# Minibinder interface chemistry on a RidA family protein

The site on this RidA family protein, from Bacteria candidate phyla, mixes charged, polar and nonpolar side chains across helices and loops. A binder must cover such a surface while compensating any polar group it cuts off from water.

Target sequence: MKQEVKTESAQSAKGLLSQALIVDGFIYTAGFIHLTADGKLVEGSVEDRFRQVMRNIEEVLKAAHADLNDIIKVTLYVTDISILAELNPLYVTYFQEPFPVREAVCVKALPLGASIEMSVIAKGQ

Starting 89-residue minibinder: VEIKDLYRAAIRRLRRRNPEFRDILETLERNLHRQLRRAIREGRSDDELEKIVIRAVRPLARALGQPEFVAQFRELFREELARARAEDQ

The predicted pose of the binder on its target:
């Protein structure tokens, strides 16, 4: 049985997908870009863009009664590999050891012209 | 004065010493504050809180190529603790 997680405080799913699902205590999120809850794509530094991605994930996890410390796996997409090197120092400020497992790939394009997208798997309480 | 506020003050001073890393150290401060609040709610000891702080600062120091950040942070925290103890006199 899957339980839908919804919040108006994060990037909208707009009837295409769920922001997250809970199955057997695991939380599976959608991919989040640097889109605000009211639909604006954050432009600017890699740091500004990544902060917005993390805000979306934090709000969705909060709606699932979890937080960043519950993340066990991160999947990260960038449109330029240099973005990954640039965001890595910022990335480590959101977690503590042991870090989530992570895969990161460079892709040709992301939705709406975004440059960073991230999804996570978390373990709920 | 709570110990989490002393750690927060030390990070703020580390940020001021290192203006080229201002924004990322500010992010570290916010994320660390959240982590320490959770740990305090869970009843973690002061020794465990120190581990949380070092586990946050050390990986960032490594990622930025700034090995001195941990030592600088420890010194700044020691100064904040001494100041807080003097104010309690």
């Amino acid at each position: 049985m899957k339980q839908e997680v919804k919040t108006e405080s994060a990037q909208s799913a707009k009837g295409l997908l769920s922001q997250a699902l809970i199955v057997d205590g695991f939380i599976y999120t959608a991919g989040f870009i640097h889109l605000t809850a009211d639909g604006k794509l954050v432009e600017g530094s890699v740091e500004d863009r990544f902060r917005q991605v993390m805000r979306n994930i934090e709000e969705v996890l909060k709606a699932a009664h979890a937080d960043l410390n519950d993340i066990i796996k991160v999947t990260l997409y960038v449109t330029d590999i240099s973005i990954l090197a640039e965001l890595n120092p910022l990335y480590v400020t959101y977690f503590q050891e042991p870090f989530p497992v992570r895969e990161a790939v460079c892709v040709k394009a992301l939705p709406l012209g975004a440059s960073i997208e991230m999804s996570v798997i978390a373990k709920g309480q | 004065v709570e110990i989490k506020d002393l750690y927060r003050a030390a990070i703020r001073r580390l940020r001021r010493r290192n203006p080229e890393f201002r924004d990322i150290l500010e992010t570290l401060e916010r994320n660390l504050h959240r982590q320490l609040r959770r740990a305090i709610r869970e009843g973690r000891s002061d020794d465990e809180l120190e581990k949380i702080v070092i586990r946050a600062v050390r990986p960032l120091a490594r990622a930025l190529g700034q090995p001195e950040f941990v030592a600088q942070f420890r010194e700044l925290f020691r100064e904040e603790l001494a100041r807080a103890r003097a104010e309690d006199q």

All structures and binding changes here were computed, not measured. Each candidate was compared with the parent sequence, the best design up to that point. The starting design had no reliable bound pose.

## 1. N31Y and Q35K

Binder N31 and Q35, in helix 2, had no assignable contacts. Predicted binding with N31Y and Q35K worsened. The candidate also lacked a reliable pose, leaving the decline unexplained, and was dropped.

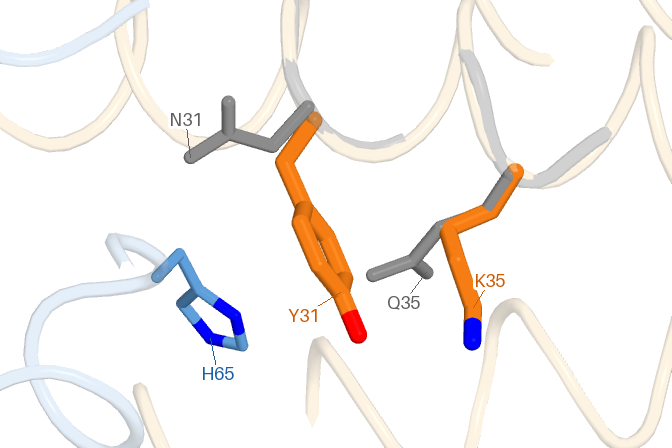
N31Y and Q35K near target H65, with the old binder laid onto the new pose, old side chains gray, new ones orange and target residues blue. Throughout, dashed lines are the polar contacts of just the one model drawn; only those that persist from model to model count as bonds in the text.

## 2. P59K and L60I

Binder P59 and L60, in helix 3, likewise had no known partners. In this binder, P59K and L60I reduced predicted binding. No dependable pose emerged to suggest why, and the parent stayed.

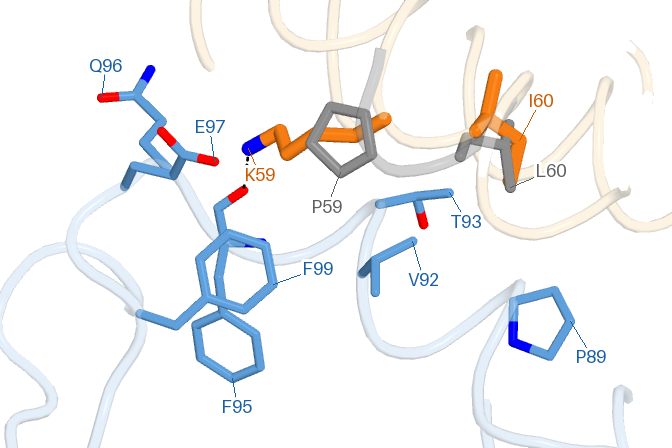
P59K and L60I near target P89, V92, T93, E97 and F99.

## 3. D23N and L28H

D23N removed a charge from binder helix 2 and L28H added polarity, at positions without established contacts. This variant was predicted to bind about as well as its parent. Its placement remained uncertain, and it was not kept.

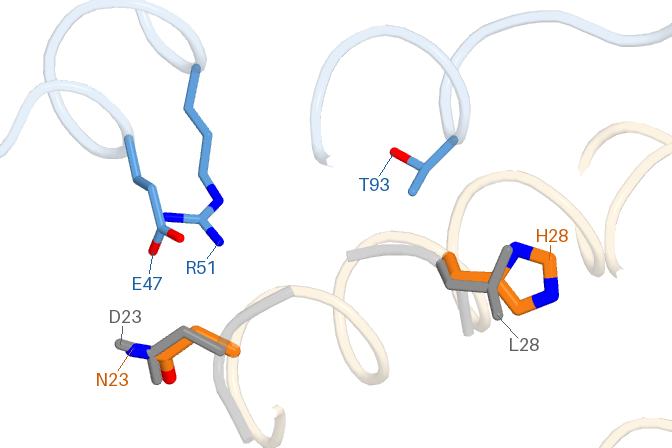
D23N and L28H near target E47, R51 and T93.

## 4. I24L and T27D

The binder was changed by I24L and T27D, at helix 2 positions with no defined partners. What followed for predicted binding was enhancement, and this became the parent sequence.

A credible pose appeared: binder L24 packed against target P89 and L90, while D27 formed a salt bridge with target R51 and also touched L90. A charge pair beside a nonpolar contact plausibly fixed the helix in place, though neither replacement was tested alone.

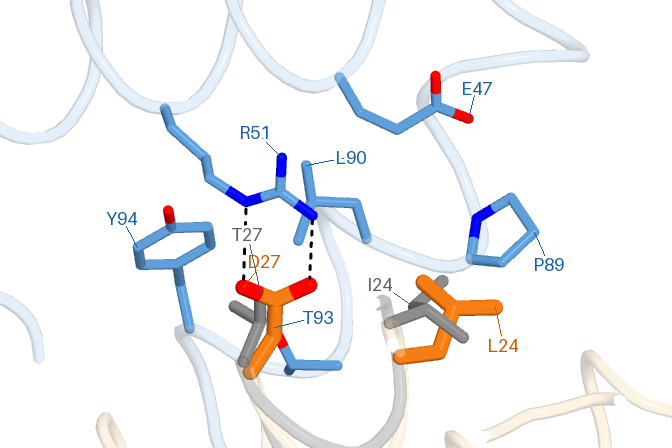
I24L and T27D with target R51, P89 and L90.

## 5. D27P and Q35A

Binder D27 paired with target R51, and Q35 hydrogen-bonded to the backbone of target Y94. Given D27P and Q35A, the model expected greatly diminished binding. The pose became unreliable and the candidate was discarded. Neither new side chain could supply those polar bonds, and proline may have distorted helix 2.

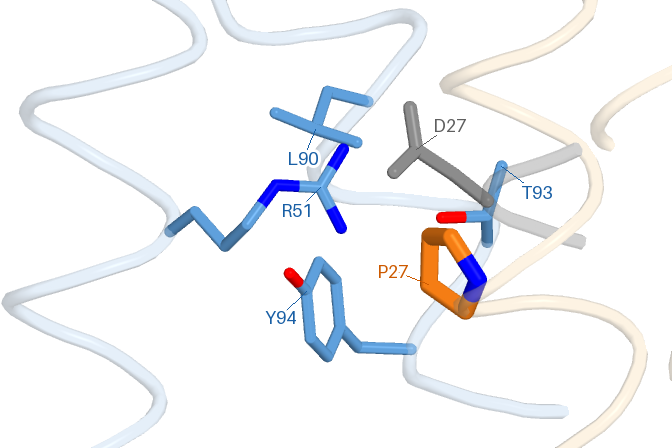
D27P near target R51, L90, T93 and Y94.

## 6. K51F and I52Y

In binder helix 3, K51 had no steady target contact and I52 rested against target Q96. Predicted binding with K51F and I52Y roughly held, so the parent stayed. F51 found no steady partner and Y52 only grazed Q96, while binder R55 gained a salt bridge with target E97. Both positions were probably peripheral.

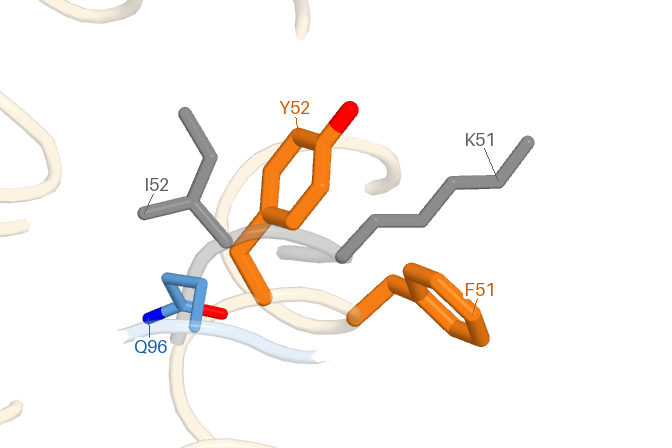
K51F and I52Y near target Q96.

## 7. L24F and D27T

Binder L24 lay against target P89 and L90, and D27 paired with target R51. Here, L24F and D27T sharply reduced predicted binding and were rejected. No trustworthy pose remained. Threonine gave up the charge, and phenylalanine may have been too bulky for the leucine's place.

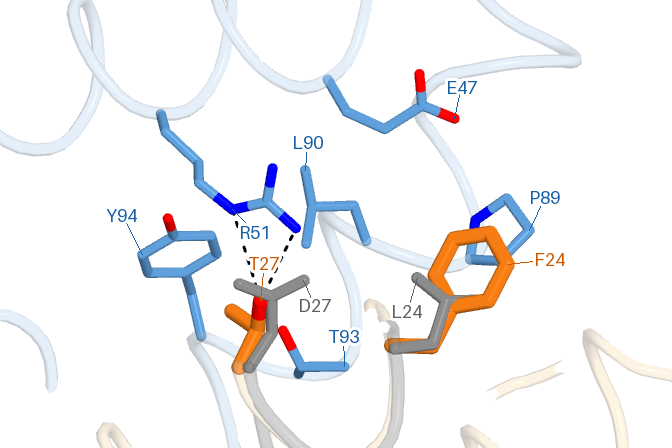
L24F and D27T near target R51, P89 and L90.

## 8. N31V and Q35L

Binder N31 hydrogen-bonded to the side chain and backbone of target T93 and packed against T93 and Y94; Q35 bonded to the Y94 backbone. The N31V and Q35L variant was a much weaker predicted binder and was set aside. Its pose was uncertain. Nonpolar replacements would likely leave those target groups without hydrogen-bond partners.

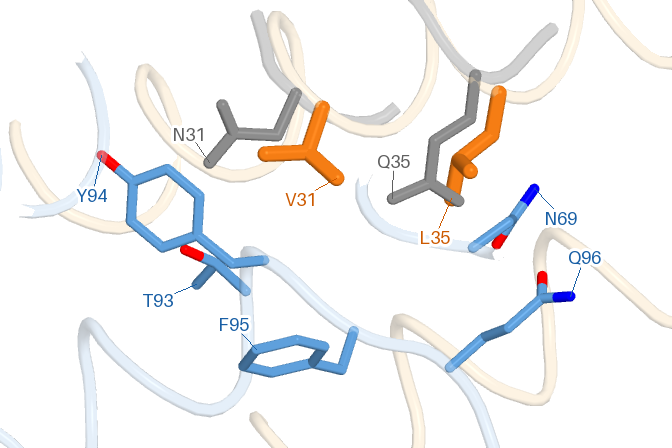
N31V and Q35L near target T93 and Y94.

## 9. D27Q and R55S

D27Q altered the binder's partner for target R51, and R55S shortened a helix 3 residue lying against target Q96 and E97. What followed for predicted binding was severe impairment, with no convincing pose, and the parent stayed. Lost charge complementarity on either helix could have contributed.

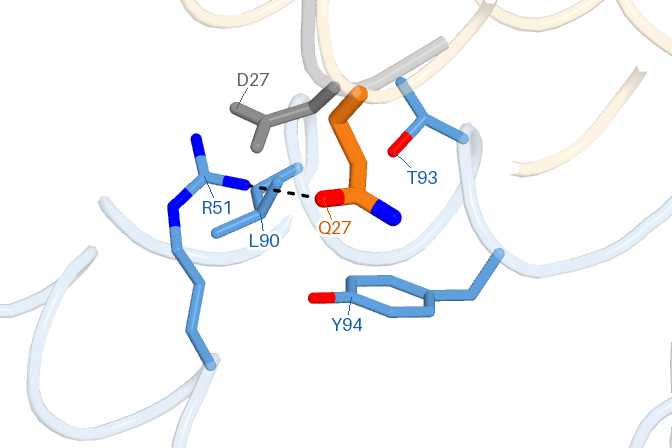
D27Q near target R51, L90, T93 and Y94.

## 10. L28I and R58H

Binder L28 packed against target T93, while R58 only brushed target E97. Given L28I and R58H, the model expected far weaker binding. The candidate had no secure pose and was dropped. Those modest contacts did not readily explain so large a decline, although isoleucine's branching near the backbone may have disturbed packing.

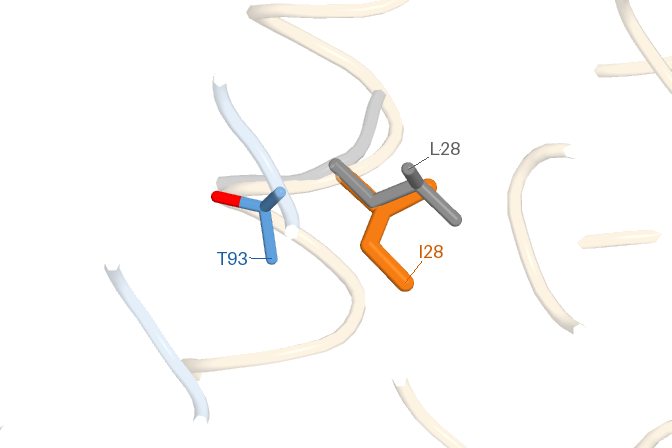
L28I near target T93.

## 11. R34I and L60G

Binder R34 formed a salt bridge with target E58, and L60 packed against target P89, V92 and T93. Predicted binding with R34I and L60G worsened greatly, and both were rejected. The pose could no longer be trusted. Isoleucine removed the charge, while glycine probably left a cavity and loosened helix 3.

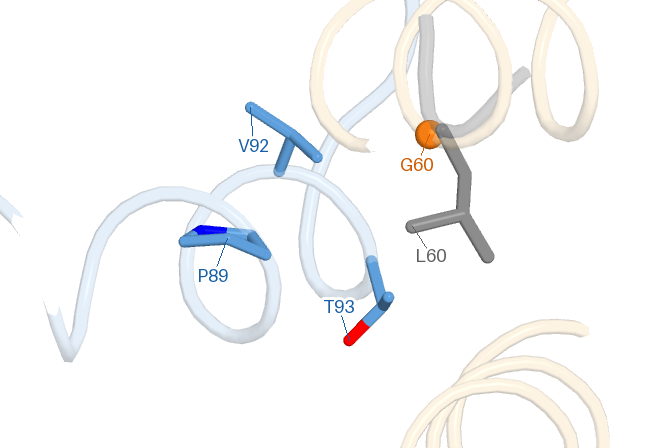
L60G near target P89, V92 and T93.

## 12. D27T and A63H

Binder D27 paired with target R51, and A63, in helix 3, lightly touched target P89 and V92. In this binder, D27T and A63H reduced predicted binding, so the parent stayed.

T27 hydrogen-bonded to target R51 and packed against L90 and Y94, while H63 met target N88 and P89. Binder N31 lost a hydrogen bond to target T93. A neutral partner may have served R51 less well, or histidine may have crowded the interface. Because T27 allowed a pose here, L24F probably contributed to its loss in candidate 7.

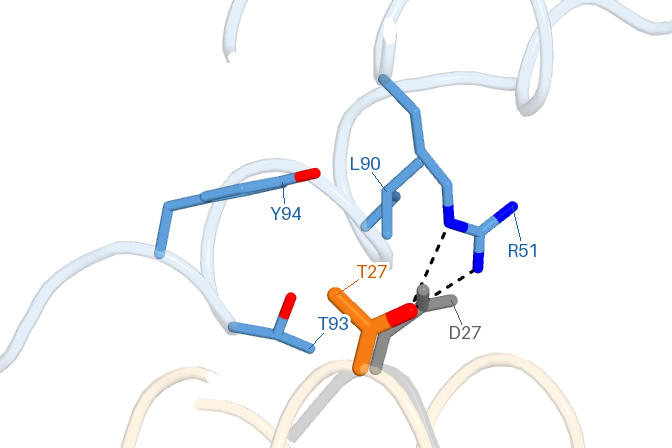
D27T with target R51, L90, T93 and Y94.

## 13. R38N and P59I

Binder R38, in helix 2, formed salt bridges with target D67 and D70, and P59 lay against target E97 and F99. The R38N and P59I variant was a far weaker predicted binder, without a dependable pose, and was discarded. Asparagine lacked arginine's reach and charge, a plausible cause, though isoleucine could also have interfered.

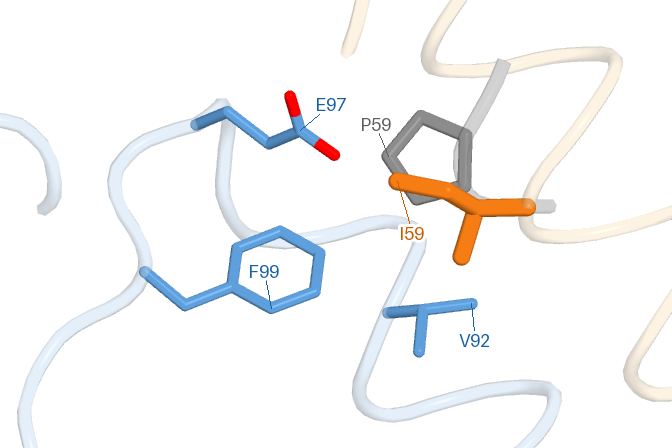
P59I near target V92, E97 and F99.

## 14. R34K and F77Y

R34K changed the binder's partner for target E58, and F77Y changed a helix 4 residue with no steady target contact. What followed for predicted binding was enhancement, and both were carried forward.

K34 kept the salt bridge, and Y77 still had no steady partner. Binder R38 gained packing against target N69, while binder I52 and P59 lost theirs against target Q96 and E97, respectively. These small shifts did not clearly explain the gain.

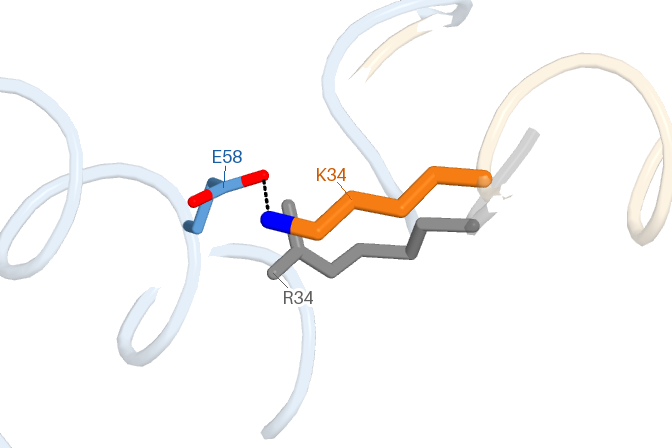
R34K with target E58.

## 15. P59N and F69L

Binder P59 now packed against target V92 and F99, while binder F69, in helix 4, had no steady target contact. Given P59N and F69L, the model expected improved binding, making this the parent sequence.

N59 hydrogen-bonded to target E97 and still touched F99; L69 made no steady contact. Binder Q35 traded packing on target Q96 for a bond to the Y94 backbone, and binder R62 lost a salt bridge with E97. A compact hydrogen-bond donor may have suited this spot, though F69L could have helped indirectly.

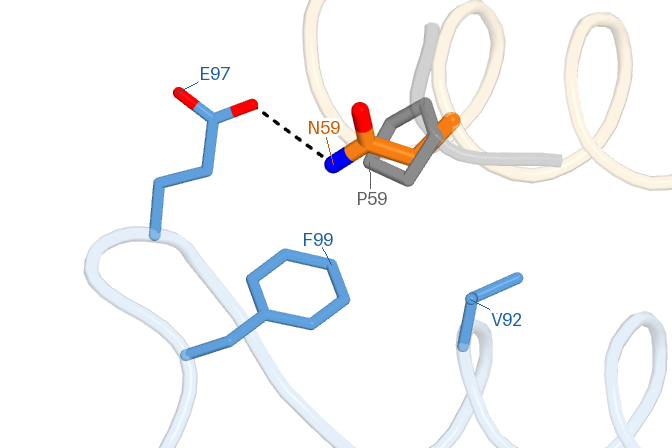
P59N with target V92, E97 and F99.

## 16. R38H and A63I

Binder R38 paired with target D67 and D70 and packed against D67 and N69; A63 touched target P89. Predicted binding with R38H and A63I worsened, and the parent stayed. H38 hydrogen-bonded to D67 and N69 but made no salt bridges, while I63 packed against target N88, P89 and V92. The wider packing apparently failed to repay the lost charge, or itself caused crowding.

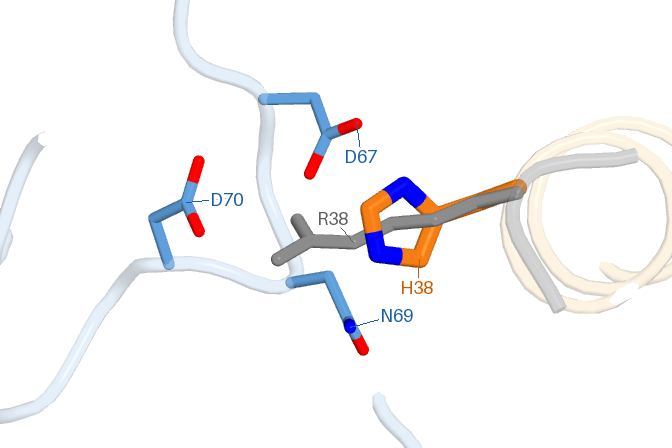
R38H with target D67, N69 and D70.

## What the target wants

Candidate 15 was best overall, carrying I24L, T27D, R34K, P59N, F69L and F77Y. It had a confidently modelled interface and far better predicted binding than the start.

Final sequence: VEIKDLYRAAIRRLRRRNPEFRDLLEDLERNLHKQLRRAIREGRSDDELEKIVIRAVRNLARALGQPELVAQFRELYREELARARAEDQ

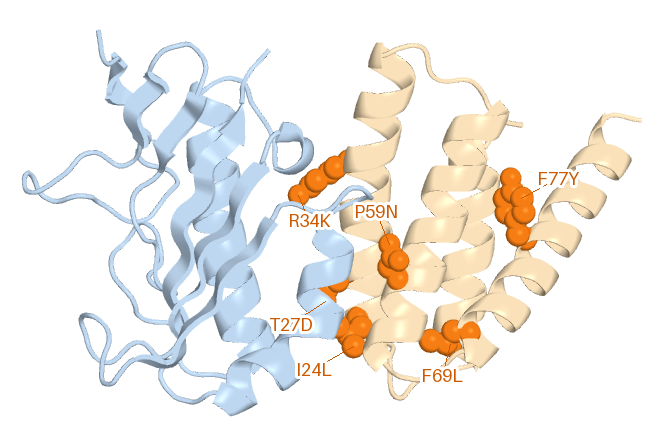
The final complex, with the target pale blue, the binder pale orange and side chains differing from the start as orange spheres.

The predictions favored a nonpolar centre, with binder leucines 24, 28, 60 and 64 and a small A63 covering target P89, L90 and T93. Beside it, they favored amides: binder N31 and Q35 bonding to target T93 and Y94, and N59 to target E97.

Around these, they favored complementary charges: binder D27 for target R51, K34 for target E58, R38 for target D67 and D70, and R58 for target E97. Binder R30 remained near target R51, a possible repulsion left untested.

They disfavored neutralizing binder positions 27, 34 or 38, making 31 and 35 nonpolar, enlarging 24 or 63, and placing glycine at 60. Because replacements came in pairs, each single-position preference remains an inference.